Editing a minibinder against the bacterial toxin RelE

The starting design is a helical minibinder of 77 residues, modelled against strands of the bacterial toxin RelE and an adjoining loop.

RelE target: MKVHLIKVRSIENYVRDNVQSRKAFETWLSIVKRADWKSPRDIIRTFNSADILGKGSNRVVFKIGGNKYRIICQYYFGKQKVHLFVKWIGTHAFYTKLCNNEEQYFVDIY

Starting binder: MFEILEKLMEEYKDEDDTYKELKELFNLVQTPQFKEFLKKEGMTLEQFFEKMEKLPNVGEVLDFIDDILEKYKKAVQ

This is the structural model for those sequences.
């Protein structure tokens, strides 16, 4: 199934405010646009370093620009598309702080 | 009755592909042709929106919209 990325404007806004991140997010976006996913396992097959969050959250964390950035998405595998919602974007350091408060499962700023 | 679609359209107004789908459905639900299509599918327009409003998250709502738009397009071909 094709991936329908939702709240993509949040990525554009982040890159505008953090111009050094542009290339890394553009690379990630191009891969997502060409992806064909049938289950969460295919996300890990496409992005080996991605982290499927538990607790029934239906969330995945992607590493962007090596260890520099993180993006949290929530996924829904529909009948025709994978709906992939951008929930949070930030640096690795801010992601660690988020996890210390166990907010990675619930954060929704877009 | 259209409140859920209006709220979704406002929330996703800057998300081109999502907004296009929502607007397409919003226009269709105002036509007698779509009402007749729903009748053939065994529901009223009110029941259609009741089903949509009971879905537990936006992902399921968008998937429901994808499904009904596909079915409608096939029915009018």
């Amino acid at each position: 199934m094709k991936v329908h990325l939702i709240k993509v404007r949040s990525i554009e806004n982040y890159v505008r405010d953090n111009v050094q991140s542009r290339k890394a997010f553009e690379t990630w976006l191009s891969i997502v646009k060409r992806a064909d996913w049938k289950s969460p396992r295919d996300i890990i097959r496409t992005f080996n370093s991605a982290d499927i969050l538990g607790k029934g959250s239906n969330r995945v964390v992607f590493k962007i620009g090596g260890n520099k950035y993180r993006i949290i998405c929530q996924y829904y595998f529909g009948k025709q598309k994978v709906h992939l919602f951008v929930k949070w974007i930030g640096t690795h350091a801010f992601y660690t702080k988020l996890c210390n408060n166990e907010e990675q499962y619930f954060v929704d700023i877009y | 009755m259209f409140e859920i679609l209006e709220k979704l359209m406002e929330e996703y107004k800057d998300e081109d592909d999502t907004y296009k789908e929502l607007k397409e459905l919003f226009n269709l639900v105002q036509t007698p042709q779509f009402k007749e299509f729903l009748k053939k599918e065994g529901m009223t327009l009110e029941q259609f929106f009741e089903k949509m409003e009971k879905l537990p998250n936006v992902g399921e709502v968008l998937d429901f919209i994808d499904d009904i738009l596909e079915k409608y397009k096939k029915a009018v071909q």

The binder's first helix and the loop after it meet RelE's Ile6 to Arg9. Its fifth helix lies across RelE's Tyr76, Phe85 and the loop from Gly78 to Lys81. This design is the first reference, the running best against which a trial is compared. Every structure here is a prediction, and every outcome is inferred from those predictions, with nothing measured.

1. What does E21L do, given that binder Glu21 forms a salt bridge with RelE's Lys81? The edit is predicted to be deleterious, and the reference stands. The model cannot place this variant reliably, so the missing charge pair is only a possible cause.

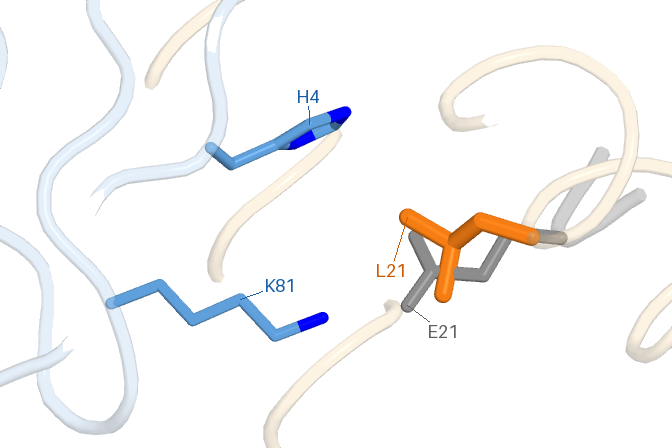
E21L beside RelE's His4 and Lys81, with the old side chain gray, the new one orange and target residues blue. Each close-up shows one of several predicted models, with close polar atoms joined by dashes; the description keeps to bonds found in a majority of the models.

2. How does D17E+G59F+E70A fare, when Asp17 only grazes RelE's His4, Gly59 its Tyr76, His83 and Phe85, and Glu70 its Gln80? The modelled interface improves, and this becomes the reference. Glu17 rests against the target's His4 and pairs with Lys81, Phe59 lies against Gln74, Tyr76 and Phe85, and Ala70 meets Gln80. A ring plausibly suits that aromatic patch, but this trial cannot apportion the credit.

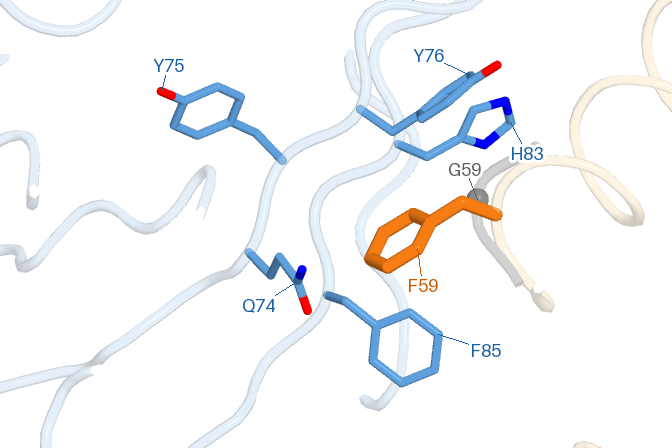
G59F with RelE's Gln74, Tyr76, His83 and Phe85.

3. What follows from Y12I+D66H? Tyr12 sits against RelE's Ile6, Lys7 and Phe85, while Asp66 contacts its Gln80 and forms a salt bridge with Lys81. The result is a large predicted loss, and both edits are dropped. No dependable binding arrangement emerges, and losing either the ring or the negative charge could be responsible.

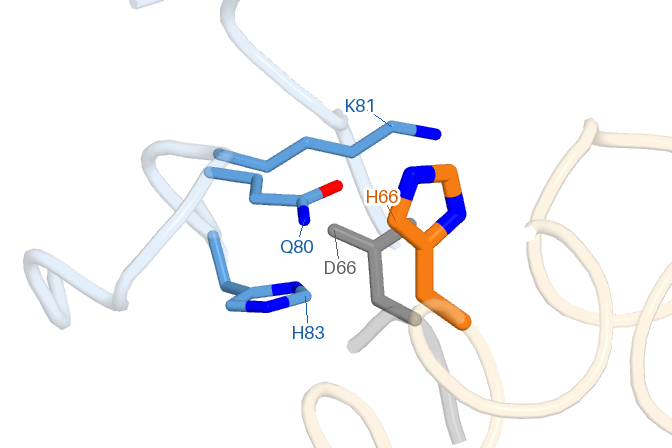
D66H with RelE's Gln80, Lys81 and His83.

4. Does V58I matter, where Val58 leans on RelE's Phe85? By the model, the variant is more likely to bind, and it becomes the reference. Ile58 only brushes Phe85 here, but binder Phe59 gains contact with the target's His83. The larger side chain may act by adjusting how its neighbour sits.

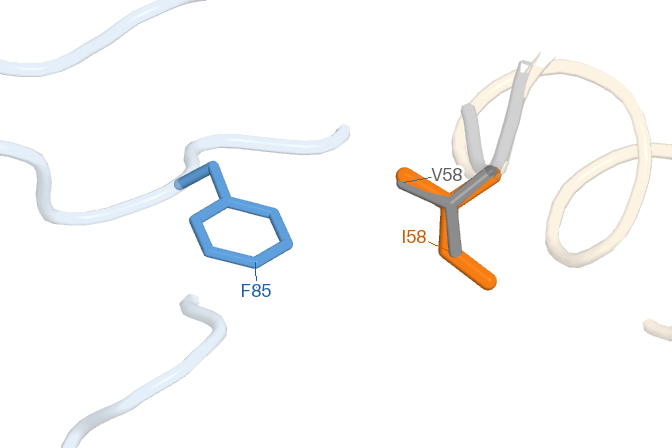
V58I beside RelE's Phe85.

5. What happens with E11R, where Glu11 lightly touches RelE's Lys7? The modelled interface deteriorates, so Glu11 stays. Arg11 brings a positive charge close to that lysine, and repulsion is the likely cost.

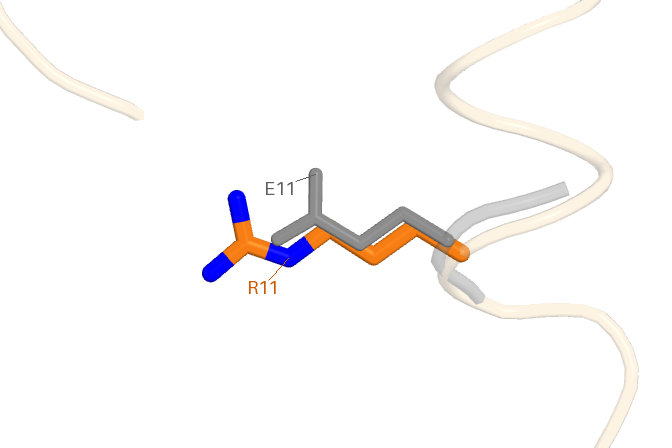
E11R, with no target residue near enough to be drawn.

6. How does F59M compare, given that Phe59 covers RelE's Gln74, Tyr76, His83 and Phe85? It is a predicted loss and is not kept. Met59 retains the other partners but no longer reaches His83. A flexible chain probably fills this patch less well than a broad, flat ring.

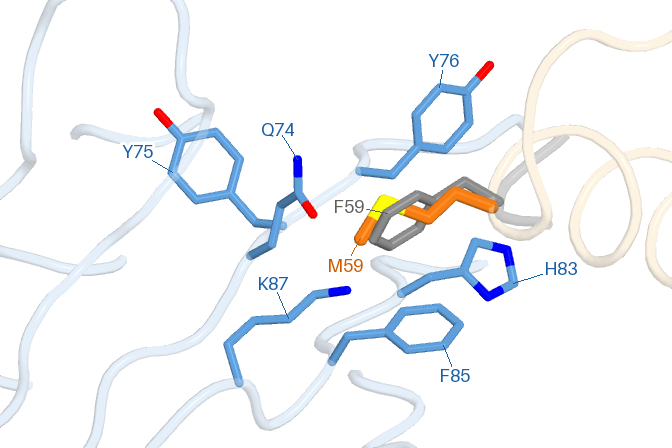
F59M among RelE's Gln74, Tyr76, His83 and Phe85.

7. What does E21L do on the present reference, where Glu21 still pairs with RelE's Lys81? This time it is predicted to be strongly beneficial and is carried forward. Leu21 just skims Lys81. Binder Glu17 trades its salt bridge with Lys81 for one with the target's Lys33, and Asp66 gains a hydrogen bond to RelE's His83 as Asp63 lets go of that residue. The contrast with trial 1 suggests that the edits adopted since then allow a favorable rearrangement.

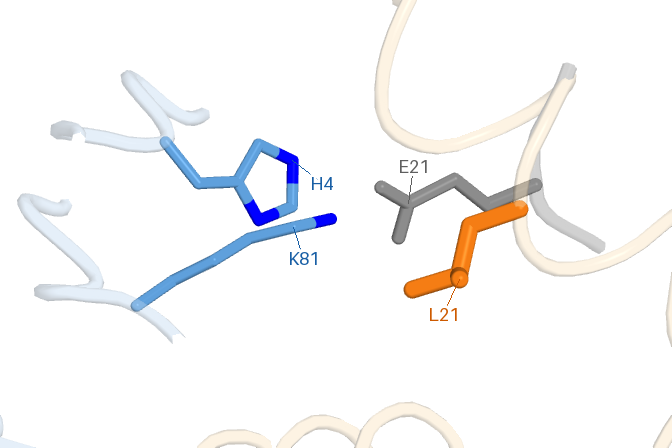
E21L near RelE's His4 and Lys81.

8. What comes of E15D+D16E? Glu15 touches RelE's Lys7 and hydrogen-bonds to the backbone of Lys7, Val8 and Arg9, whereas Asp16 has no lasting target contact. The pair gives a predicted gain and joins the reference. Asp15 keeps the bond to Lys7 and settles against the target's Ile6, while Glu16 stays uninvolved. A shorter acid may fit more snugly despite fewer hydrogen bonds, though neither edit is tested alone.

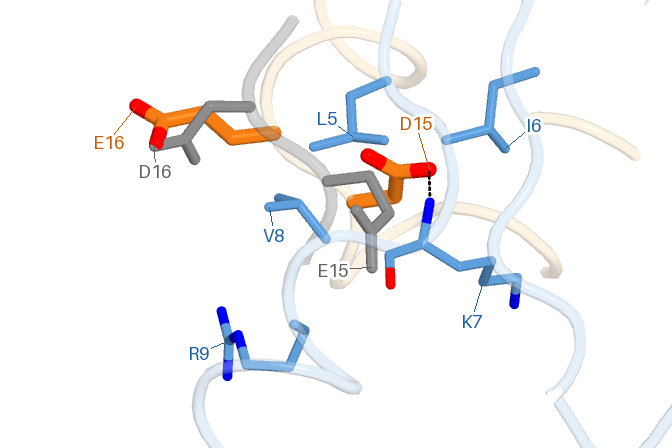
E15D+D16E alongside RelE's Leu5 to Arg9.

9. What is the effect of E17S+D63Y+D67Q? Glu17 meets RelE's His4. Asp63 lies against its Tyr76 and Gly78 and holds Lys79 by a salt bridge and a backbone hydrogen bond, while Asp67 touches Lys79 and bonds to Gln80. The model makes this variant far less likely to bind, and it is discarded. Its placement is uncertain. Removing acids that face a lysine-rich surface is a plausible cause, but no single edit can be blamed.

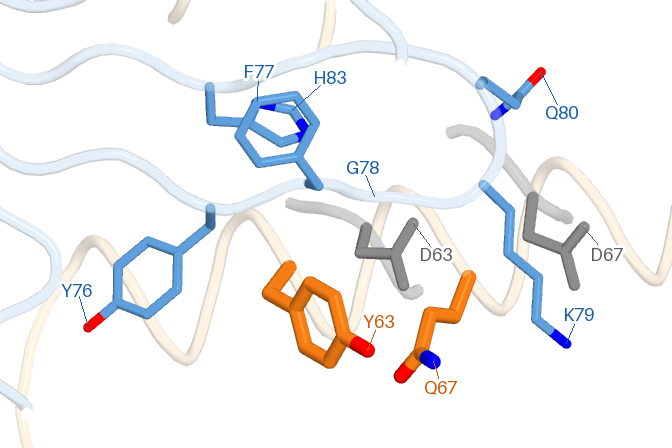
D63Y+D67Q with RelE's Tyr76, Gly78, Lys79 and Gln80.

10. How does D66A fare, when Asp66 touches RelE's Gln80, pairs with Lys81 and hydrogen-bonds to His83? The modelled interface deteriorates sharply, and Asp66 is retained. Ala66 keeps only a faint touch on Gln80. Binder Asp63 picks up the target's His83, while Leu62 loses it. The acid's charge and hydrogen bonding appear hard to replace, which may also bear on trial 3.

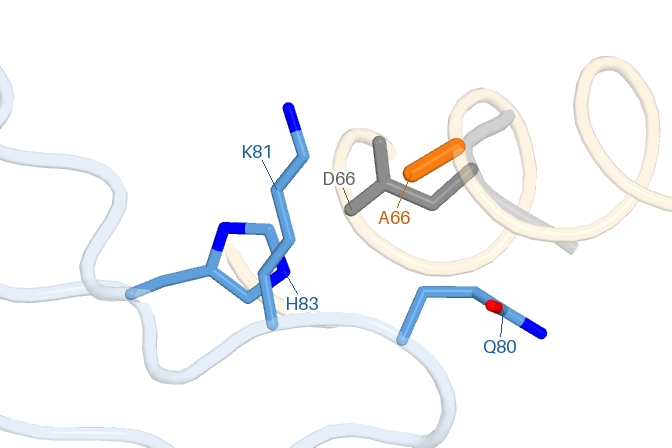
D66A with RelE's Gln80, Lys81 and His83.

11. Does K35Q change anything, given that Lys35, on the binder's third helix, has no consistent contact with RelE? It is predicted to be about neutral, and the reference is unchanged. Gln35 also stays clear of the target, which probably explains the result.

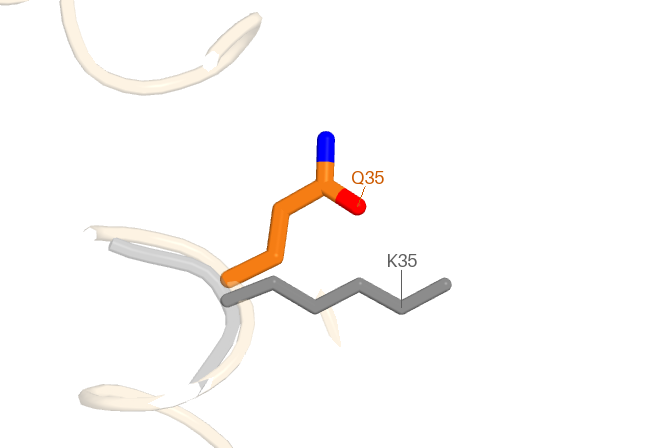
K35Q, with no target residue within drawing range.

12. What about V29L+F59P, where Val29 is off the interface and Phe59 spans RelE's Gln74, Tyr76, His83 and Phe85? A large predicted loss follows, and neither edit is kept. Leu29 finds no target partner, Pro59 reaches only Tyr76 and Phe85, and binder Tyr12 loses Phe85. Proline is the likelier culprit, since it is small and can disturb a helix, but an effect of Leu29 on the fold cannot be excluded.

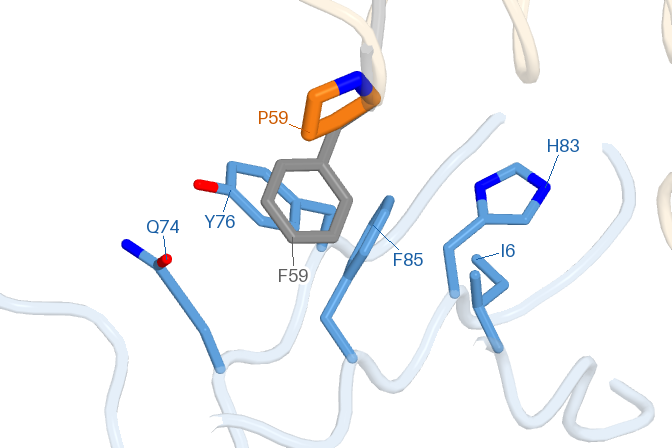
F59P with RelE's Ile6, Gln74, Tyr76, His83 and Phe85.

13. What does L62H do, where Leu62 nestles against RelE's Ile6 and His83? It is predicted to be strongly deleterious, so leucine stays. The model settles on no trustworthy complex. A polar ring may be a poor substitute for a hydrophobic side chain beside Ile6.

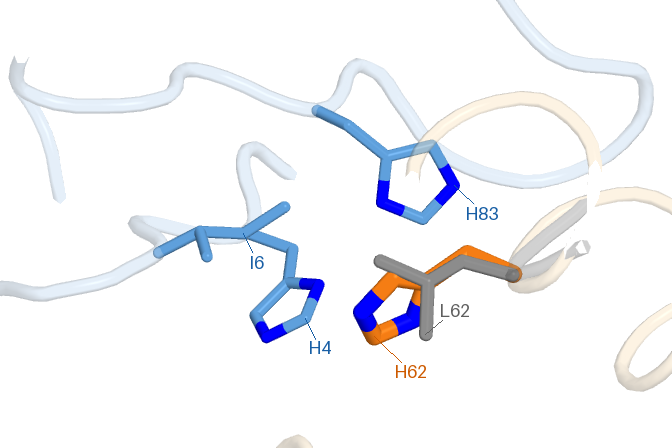
L62H with RelE's His4, Ile6 and His83.

14. How does D14W fare, given that Asp14, in the binder's loop, hydrogen-bonds through its backbone to RelE's Arg9? Binding becomes much less likely, by the model, and the edit is dropped. Trp14 keeps the bond and adds packing against Arg9, so the contacts do not explain the loss. The acid may help by sitting near a positive charge or by shaping the loop.

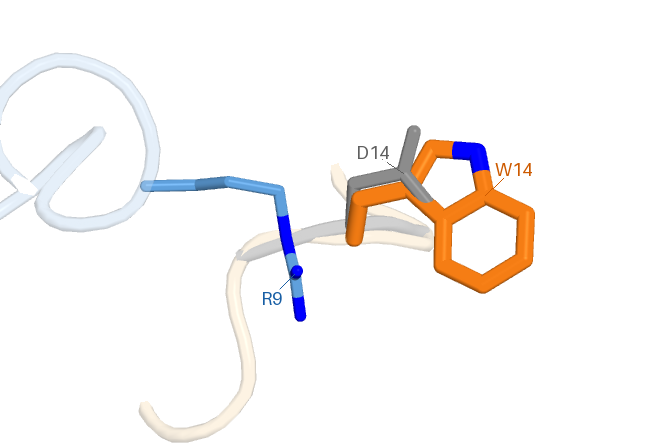
D14W beside RelE's Arg9.

15. What follows from D15L, where Asp15 touches RelE's Ile6 and bonds to the backbone of Lys7? The predicted loss is large, and Asp15 remains. The variant cannot be positioned with confidence. Leucine's side chain cannot accept a hydrogen bond, as both acids seen here do, which probably leaves the loop unanchored.

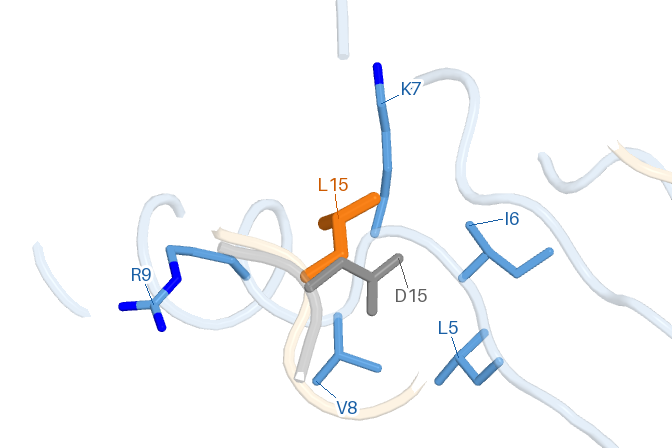
D15L alongside RelE's Leu5 to Arg9.

16. What does D14F do at Asp14, whose backbone bonds to RelE's Arg9? The modelled interface deteriorates, and the reference holds. Phe14 lies against Arg9 without the hydrogen bond. Since tryptophan keeps that bond and still loses, the shared problem is more plausibly added bulk or the missing acid.

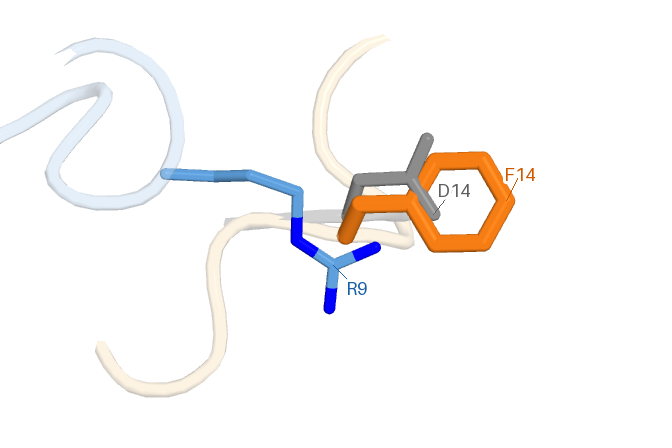
D14F beside RelE's Arg9.

The best design overall is the reference set in trial 8, carrying E15D+D16E+D17E+E21L+V58I+G59F+E70A. By the model it is far more likely to bind than the start, and its interface is predicted with confidence.

Final binder: MFEILEKLMEEYKDDEETYKLLKELFNLVQTPQFKEFLKKEGMTLEQFFEKMEKLPNIFEVLDFIDDILAKYKKAVQ

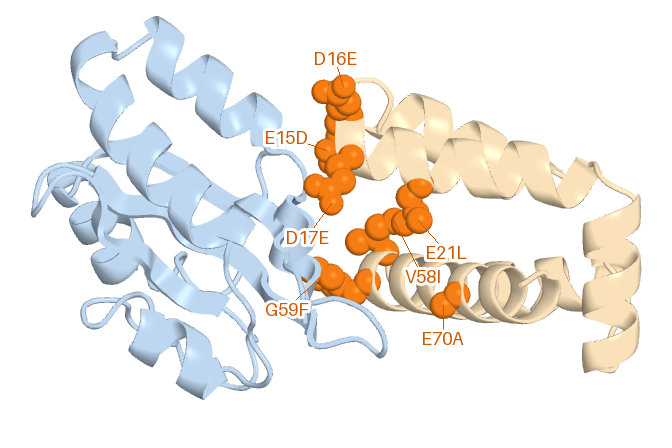
The final complex, with RelE pale blue, the binder pale orange and side chains that differ from the start as orange spheres.

Against RelE, the predictions favor a hydrophobic centre bordered by acids. At the centre, binder position 59 does best with phenylalanine, spread over the target's Gln74, Tyr76, His83 and Phe85. Beside it, Ile58 meets Phe85 in the final model, Leu62 meets Ile6 and His83, and Tyr12, never edited alone, covers Ile6, Lys7 and Phe85.

On one border, binder Asp66 engages RelE's Lys81 and His83. Asp63 and Asp67 line the same target loop, though their individual worth is untested. On the other border, the predictions favor aspartate at binder position 14 and an acid at 15 that bonds to the backbone of RelE's Lys7. Leucine at 21 is favored only in the company of other edits, so a rejected edit can merit another trial once its surroundings change.

The predictions argue against a positive charge at binder position 11, large rings at 14, methionine and probably proline at 59, histidine at 62, and removing the acid at 15 or 66.